# Mutations in a minibinder against an SMI1/KNR4 family protein

The target was an SMI1/KNR4 family protein from Cystobacterineae, and the sequence used may represent a single domain.

Target sequence: MSMSPLLQEVTRLHFPRPPATSEQIEAFEQRVGWRLDPDLRAFYLHCDGADLFDRIDPPFRFHPLAQIVRARVALRGRDTDDRGPANWWSICAVKDGNCIILEVGAQQDDHYPLRDGYREMFPDPAYCPQISSRFALFFNSALQSNGEWFWLSESET

Its binding site combined aromatic and aliphatic residues (Tyr118, Met121, Tyr127, Leu152) with acidic ones (Asp96, Asp116, Glu120, Glu148) and the basic Arg76 and Arg119. The 91-residue minibinder faced this site mainly through helix 3, helix 4 and the loop between them.

Starting binder sequence: MTKEEILEEYYDELSKEFDDYGVDMEEFLDEAIDEYYDYLNSSGDYSDDEKSEEFVKIIVRRFKRKTGKPFSYSKRVREAIKLLRDALNKQ

All structures and binding outcomes here were computed rather than measured. Each variant was built on and compared with the working design, the best obtained up to that point.

## Y73F

For the Y73F variant, predicted affinity rose relative to the starting design. Binder Tyr73, in the loop, had packed against target Tyr118, Tyr127, Pro129 and Leu152. Phenylalanine kept only the contacts with the tyrosines, and binder Arg85 lost its salt bridge to target Glu120. The contacts did not explain the gain, although a ring without a hydroxyl may be easier to bury. Y73F was carried forward.

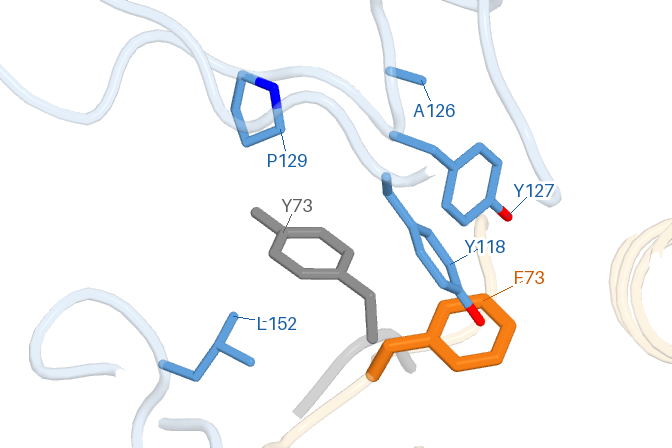
Y73F near target Tyr118, Tyr127, Pro129 and Leu152, with the old side chain in gray, the new one in orange and target residues in blue. Each close-up shows one of several predicted models, with close polar atoms joined by dashes; only those that persist from model to model count as bonds in the text.

## K82G

Predicted affinity decreased sharply following K82G. Binder Lys82, on helix 4, had lain against target Asp96 and formed a salt bridge with it, whereas the variant could not be placed reliably on the target. Glycine removes both charge and packing surface and tends to destabilize helices, any of which could have contributed. The mutation was discarded.

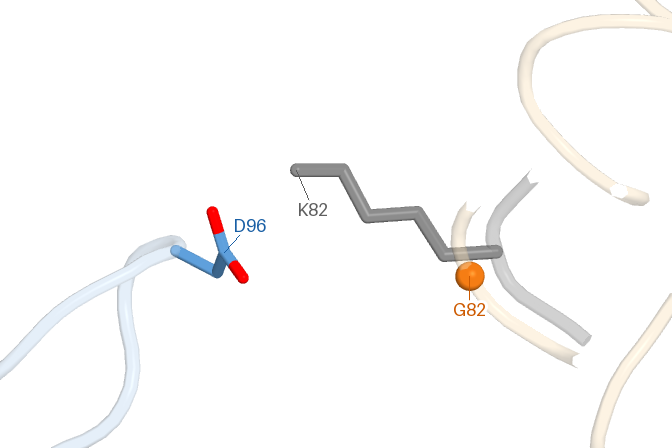
K82G beside target Asp96.

## V60L/F73V

Against the working design, V60L/F73V likely lost by a wide margin on predicted binding. Binder Val60, on helix 3, had contacted target Met121 and Tyr127, while binder Phe73 had contacted target Tyr118 and Tyr127. No dependable complex emerged for the variant. Leucine may have crowded this hydrophobic patch, or valine may have covered too little of it. Neither mutation was kept.

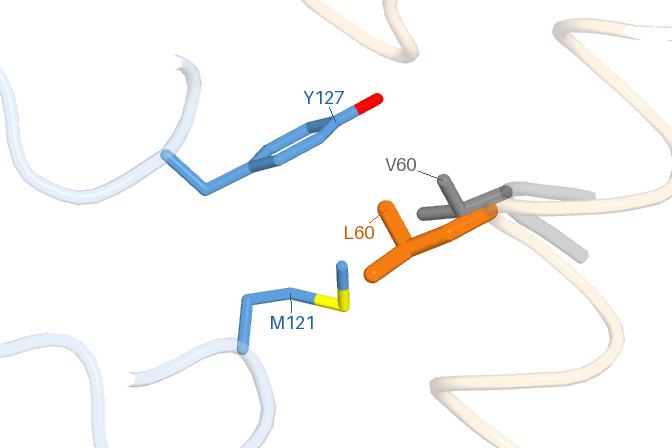
V60L overlaid on the earlier design's pose, near target Met121 and Tyr127.

## S72D/K75M

S72D/K75M greatly weakened the modelled association with the target. Binder Ser72, in the loop, had made no persistent contact. Binder Lys75, on helix 4, had paired with target Glu148, packed against Leu152 and formed a backbone hydrogen bond with Ser153. The variant's binding mode was unresolved. Removing a positive charge while adding a negative one plausibly suited this acidic region poorly, and the pair was rejected.

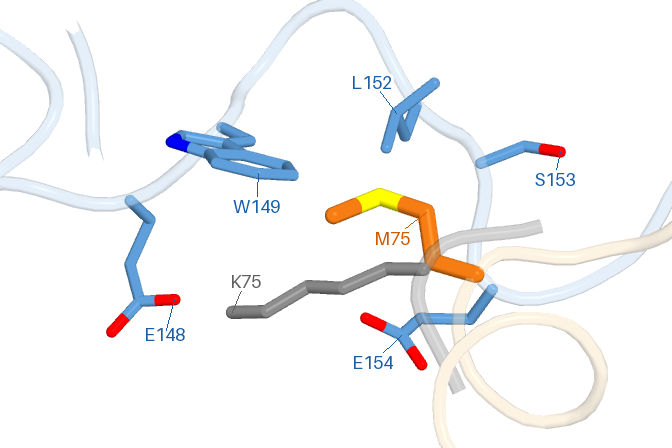
K75M overlaid on the earlier design's pose, near target Glu148, Trp149, Leu152 and Ser153.

## E53Q

The E53Q substitution was roughly neutral with respect to predicted affinity. Binder Glu53, on helix 3, had formed salt bridges with target Arg76 and Arg119 and rested against Glu120. Glutamine instead packed against target Arg76 and Glu120 and hydrogen-bonded to the backbone of Arg119 and Phe122.

Elsewhere, binder Asp49 and Arg85 gained salt bridges to target Arg76 and Glu120, respectively. Binder Lys82 lost its bridge to target Asp96, and binder Lys75 shifted from target Leu152 to Trp149. These exchanges apparently balanced, suggesting that position 53 did not need a charge. The working design stayed unchanged.

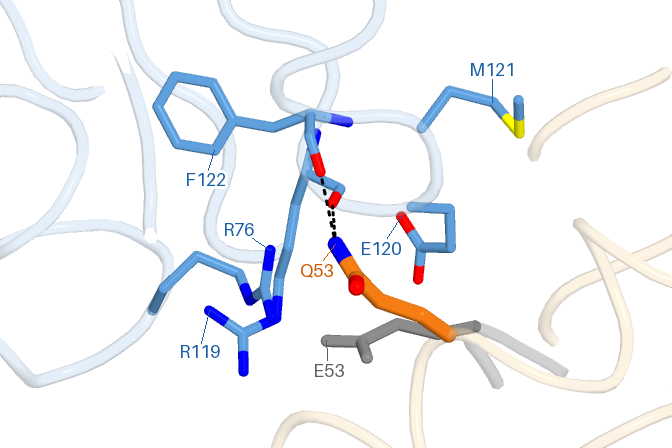
E53Q among target Arg76, Arg119, Glu120 and Phe122.

## R78E/R85E

In this binder, R78E/R85E severely reduced predicted binding. Both positions lay on helix 4. Binder Arg78 had formed a salt bridge with target Asp116 and packed against Tyr118 and Leu152, while binder Arg85 had sat near the like-charged target Arg119. The variant had no well-defined placement. Glutamates would probably be repelled by target Asp116 and Glu120, although the two charge reversals could not be assessed separately. Both arginines were retained.

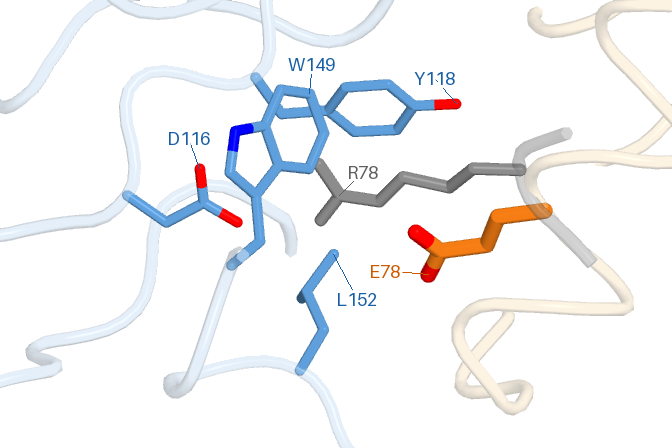
R78E overlaid on the earlier design's pose, near target Asp116, Tyr118 and Leu152.

## K57L

For the K57L variant, computed affinity fell. Binder Lys57, on helix 3, had only grazed target Glu120 and Met121, whereas leucine packed against Met121. The added hydrophobic contact did not account for the decline. Lysine may have been better suited to a position near solvent and the acidic target Glu120, and it remained in the working design.

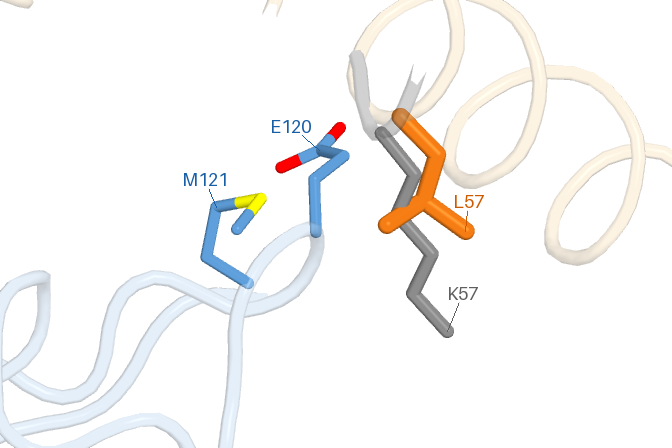
K57L beside target Glu120 and Met121.

## E53T/S72K

Predicted affinity increased following E53T/S72K. Binder Thr53 still packed against target Glu120 but lacked the glutamate's salt bridges to Arg76 and Arg119. Binder Lys72, like the serine before it, made no lasting contact. Binder Arg85 regained its bridge to target Glu120, while binder Ser52 lost a hydrogen bond to that residue and binder Lys82 lost its bridge to target Asp96.

Both mutations made the binder more positive, which may have suited the largely acidic site, but neither could be credited alone. Both entered the working design.

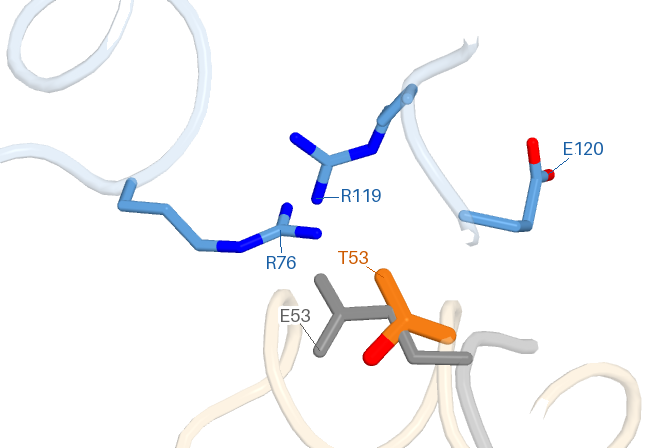
E53T near target Arg76, Arg119 and Glu120.

## P70L

Against the working design, P70L likely won on predicted binding. Binder Pro70, in the loop, had only brushed target Tyr127, whereas leucine packed against both Ala126 and Tyr127. The longer nonpolar side chain probably extended the buried surface at the edge of the aromatic patch. P70L was adopted.

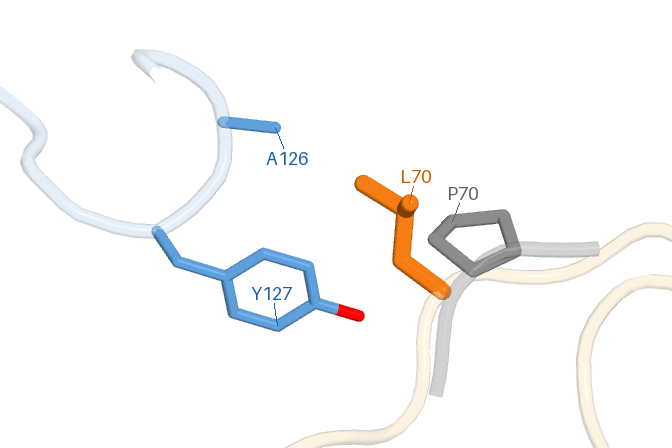
P70L beside target Ala126 and Tyr127.

## F71D/K72S

F71D/K72S markedly weakened the modelled association. Binder Phe71 had hydrogen-bonded through its backbone to target Tyr127, but aspartate made only marginal contact there, and binder Ser72 merely skimmed target Leu152. Binder Phe73 lost its packing against target Tyr118 and Tyr127, and binder Val56 lost target Met121. New contacts from binder Lys57 to target Met121 and binder Lys75 to target Trp149 did not compensate. The pattern suggested a displaced loop, perhaps because Phe71 had supported its shape. The variant was dropped.

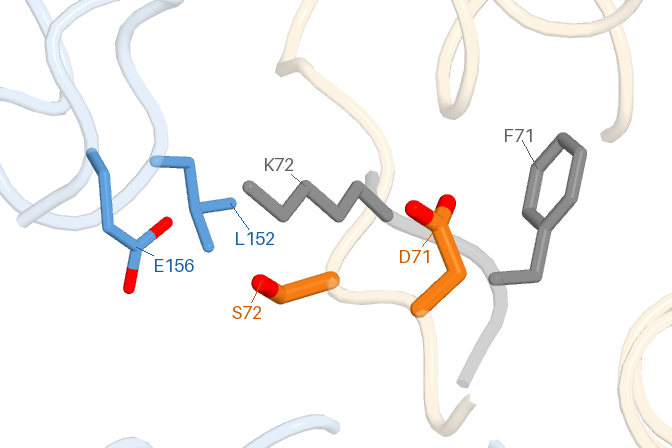
F71D/K72S near target Leu152 and Glu156, with the old binder overlaid on the new pose.

## K72L

The K72L substitution reduced predicted affinity. Binder Lys72 had no stable partner, while leucine packed against target Tyr127. However, binder Phe73 lost its own contact with that tyrosine, and binder Asp49 lost a salt bridge to target Arg76. Leucine may have competed with Phe73 for the ring, and it also removed a potentially useful positive charge. Lys72 was kept.

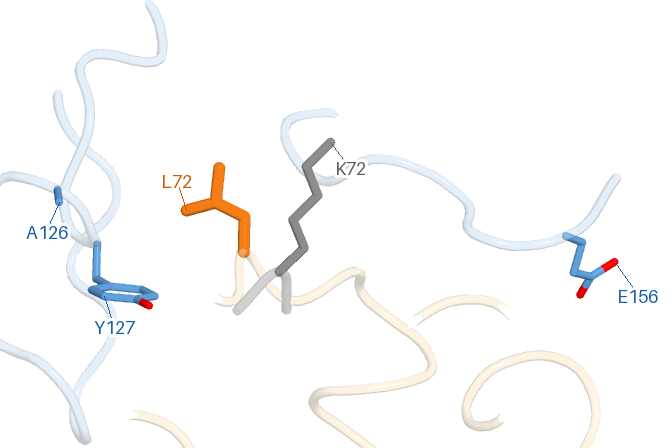
K72L near target Ala126, Tyr127 and Glu156.

## V60A/K82R

In this binder, V60A/K82R boosted predicted binding. Binder Ala60 preserved valine's contacts with target Met121 and Tyr127 despite its smaller size. Binder Lys82 had by this stage only packed against target Asp96, and arginine restored the salt bridge as well. Its longer reach or a closer fit around alanine could explain the gain, but their contributions were not separated. Both mutations were carried forward.

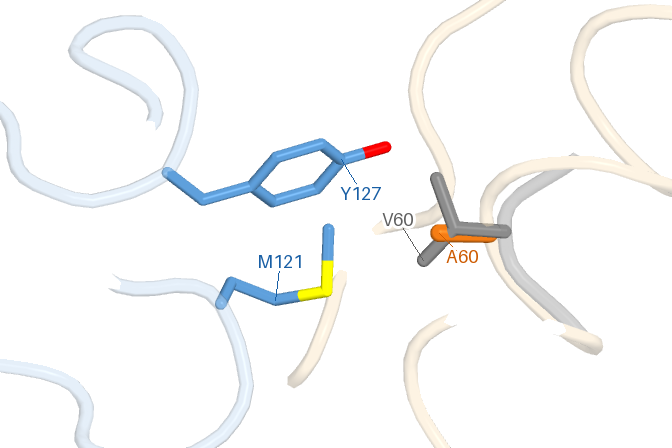
V60A beside target Met121 and Tyr127.

## A60P

For the A60P variant, predicted affinity fell. Like alanine, binder Pro60 contacted target Met121 and Tyr127, and binder Lys57 and Phe73 gained contacts with that methionine. The contacts therefore offered no explanation. Proline lacks the backbone amide hydrogen needed for helical hydrogen bonding and may have strained helix 3. Ala60 was retained.

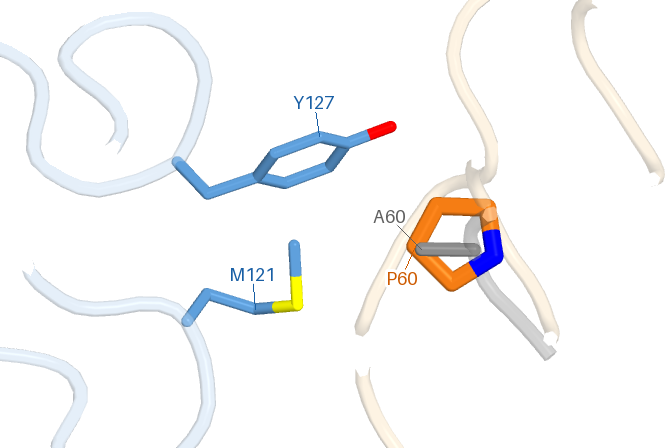
A60P beside target Met121 and Tyr127.

## K57I/R85G

Computed affinity decreased substantially following K57I/R85G. Binder Lys57 had been close to the like-charged target Arg76, and isoleucine made only glancing contact with target Glu120 and Met121. Binder Arg85 had bridged to target Glu120 despite lying near Arg119, whereas glycine made no consistent contact. Any relief of repulsion was probably outweighed by the lost bridge, a less stable helix 4 or the nonpolar residue at position 57. Neither mutation was adopted.

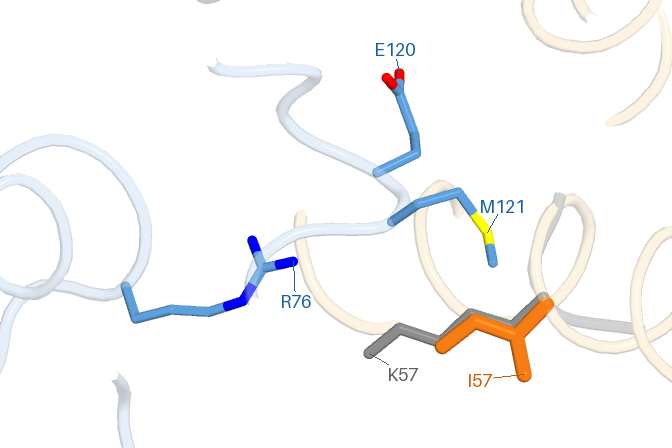
K57I near target Arg76, Glu120 and Met121.

## L70S/R78F

Against the working design, L70S/R78F likely lost heavily on predicted binding, and no credible arrangement of the complex was found. Serine was probably too small and polar to replace binder Leu70 against target Ala126 and Tyr127. Phenylalanine might have mimicked the packing of binder Arg78 against target Tyr118 and Leu152, but it could not pair with Asp116. Either change could have been responsible, and both were discarded.

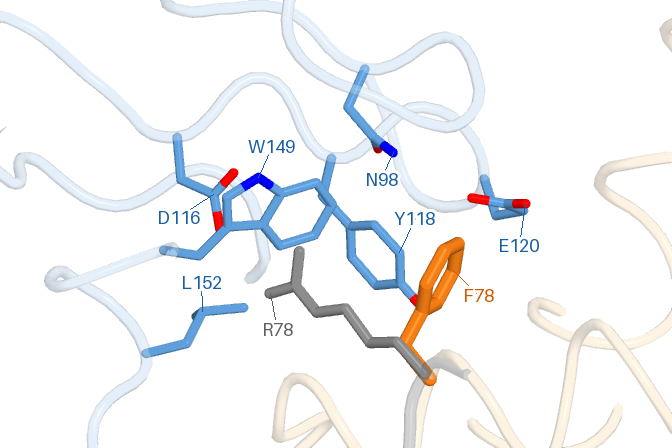
R78F overlaid on the earlier design's pose, near target Asp116, Tyr118 and Leu152.

## V56S/F71M

V56S/F71M weakened the modelled association. Binder Val56, on helix 3, had packed against target Tyr118, Glu120 and Met121. Serine contacted only Glu120, adding a hydrogen bond to it. Binder Met71 lost the backbone hydrogen bond to target Tyr127 and scarcely reached that residue, while binder Lys57 and Phe73 gained contacts with target Met121. The new interactions apparently did not replace the hydrophobic packing and loop anchoring, and the variant was set aside.

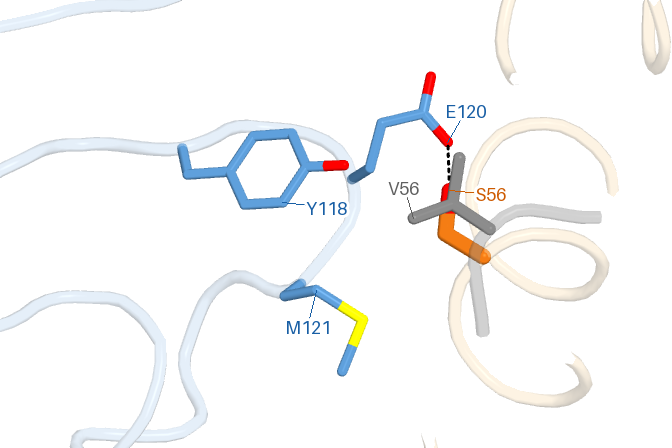
V56S near target Tyr118, Glu120 and Met121.

## E17F/R78W

The E17F/R78W substitutions greatly reduced predicted affinity and left the binder's position uncertain. Binder Glu17, on helix 1, had made no sustained target contact. Tryptophan at binder position 78 could not form arginine's salt bridge with target Asp116 and may have been too bulky beside Tyr118 and Leu152. This was the likelier cause, although an effect of Phe17 on the fold could not be excluded. The pair was rejected.

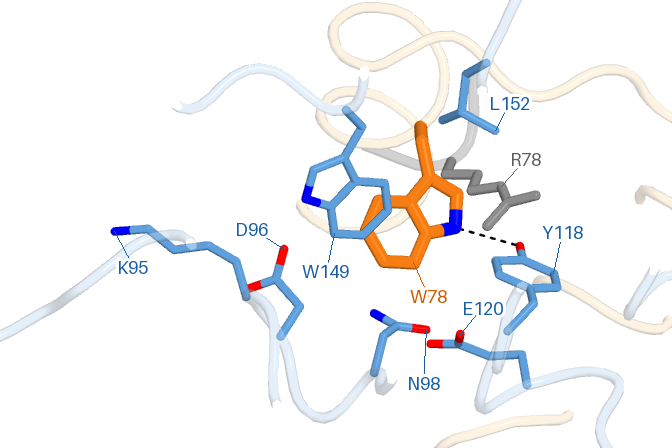
R78W overlaid on the earlier design's pose, near target Asp96, Tyr118, Trp149 and Leu152.

## The final design

The best design overall carried E53T/V60A/P70L/S72K/Y73F/K82R. It was predicted to bind far better than the starting design, and its interface was modelled with confidence.

Final binder sequence: MTKEEILEEYYDELSKEFDDYGVDMEEFLDEAIDEYYDYLNSSGDYSDDEKSTEFVKIIARRFKRKTGKLFKFSKRVREAIRLLRDALNKQ

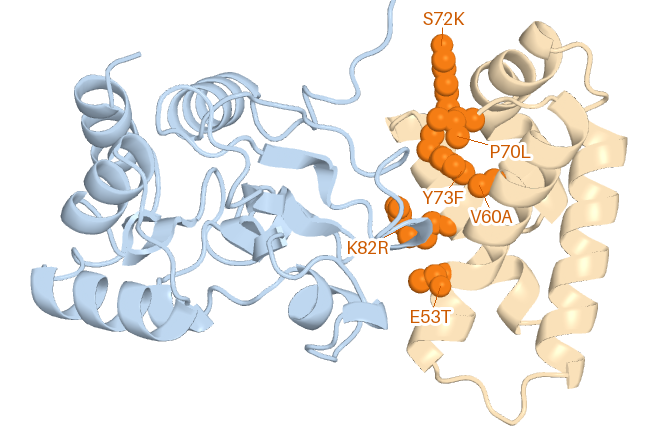
The final complex, with the target in pale blue, the binder in pale orange and side chains that differ from the start as orange spheres.

## What the predictions favored

The predictions favored basic side chains along binder helix 4, with Lys75, Arg78, Arg82 and Arg85 paired with target Glu148, Asp116, Asp96 and Glu120, respectively. Every variant that removed one of these charges fared far worse, although only K82G did so without a second mutation. Binder Arg78 supplied both charge and packing, and no variant with an acidic or aromatic replacement held a defined pose.

Over target Tyr118, Met121, Ala126 and Tyr127, the predictions favored fitted nonpolar residues on the binder: Val56, a small Ala60, Leu70 and an aromatic Phe73. Binder Phe71 anchored the loop through its backbone. At the margin, neutral residues were tolerated at binder position 53, while binder Asp49 paired with target Arg76 and Arg119 in the final model.

The changes to avoid were glycine or proline in the interface helices and leucine in place of binder Lys57 or Lys72. Those leucines gained a contact yet lowered predicted affinity, which suggested that hydrophobic surface helped only where it complemented the existing packing.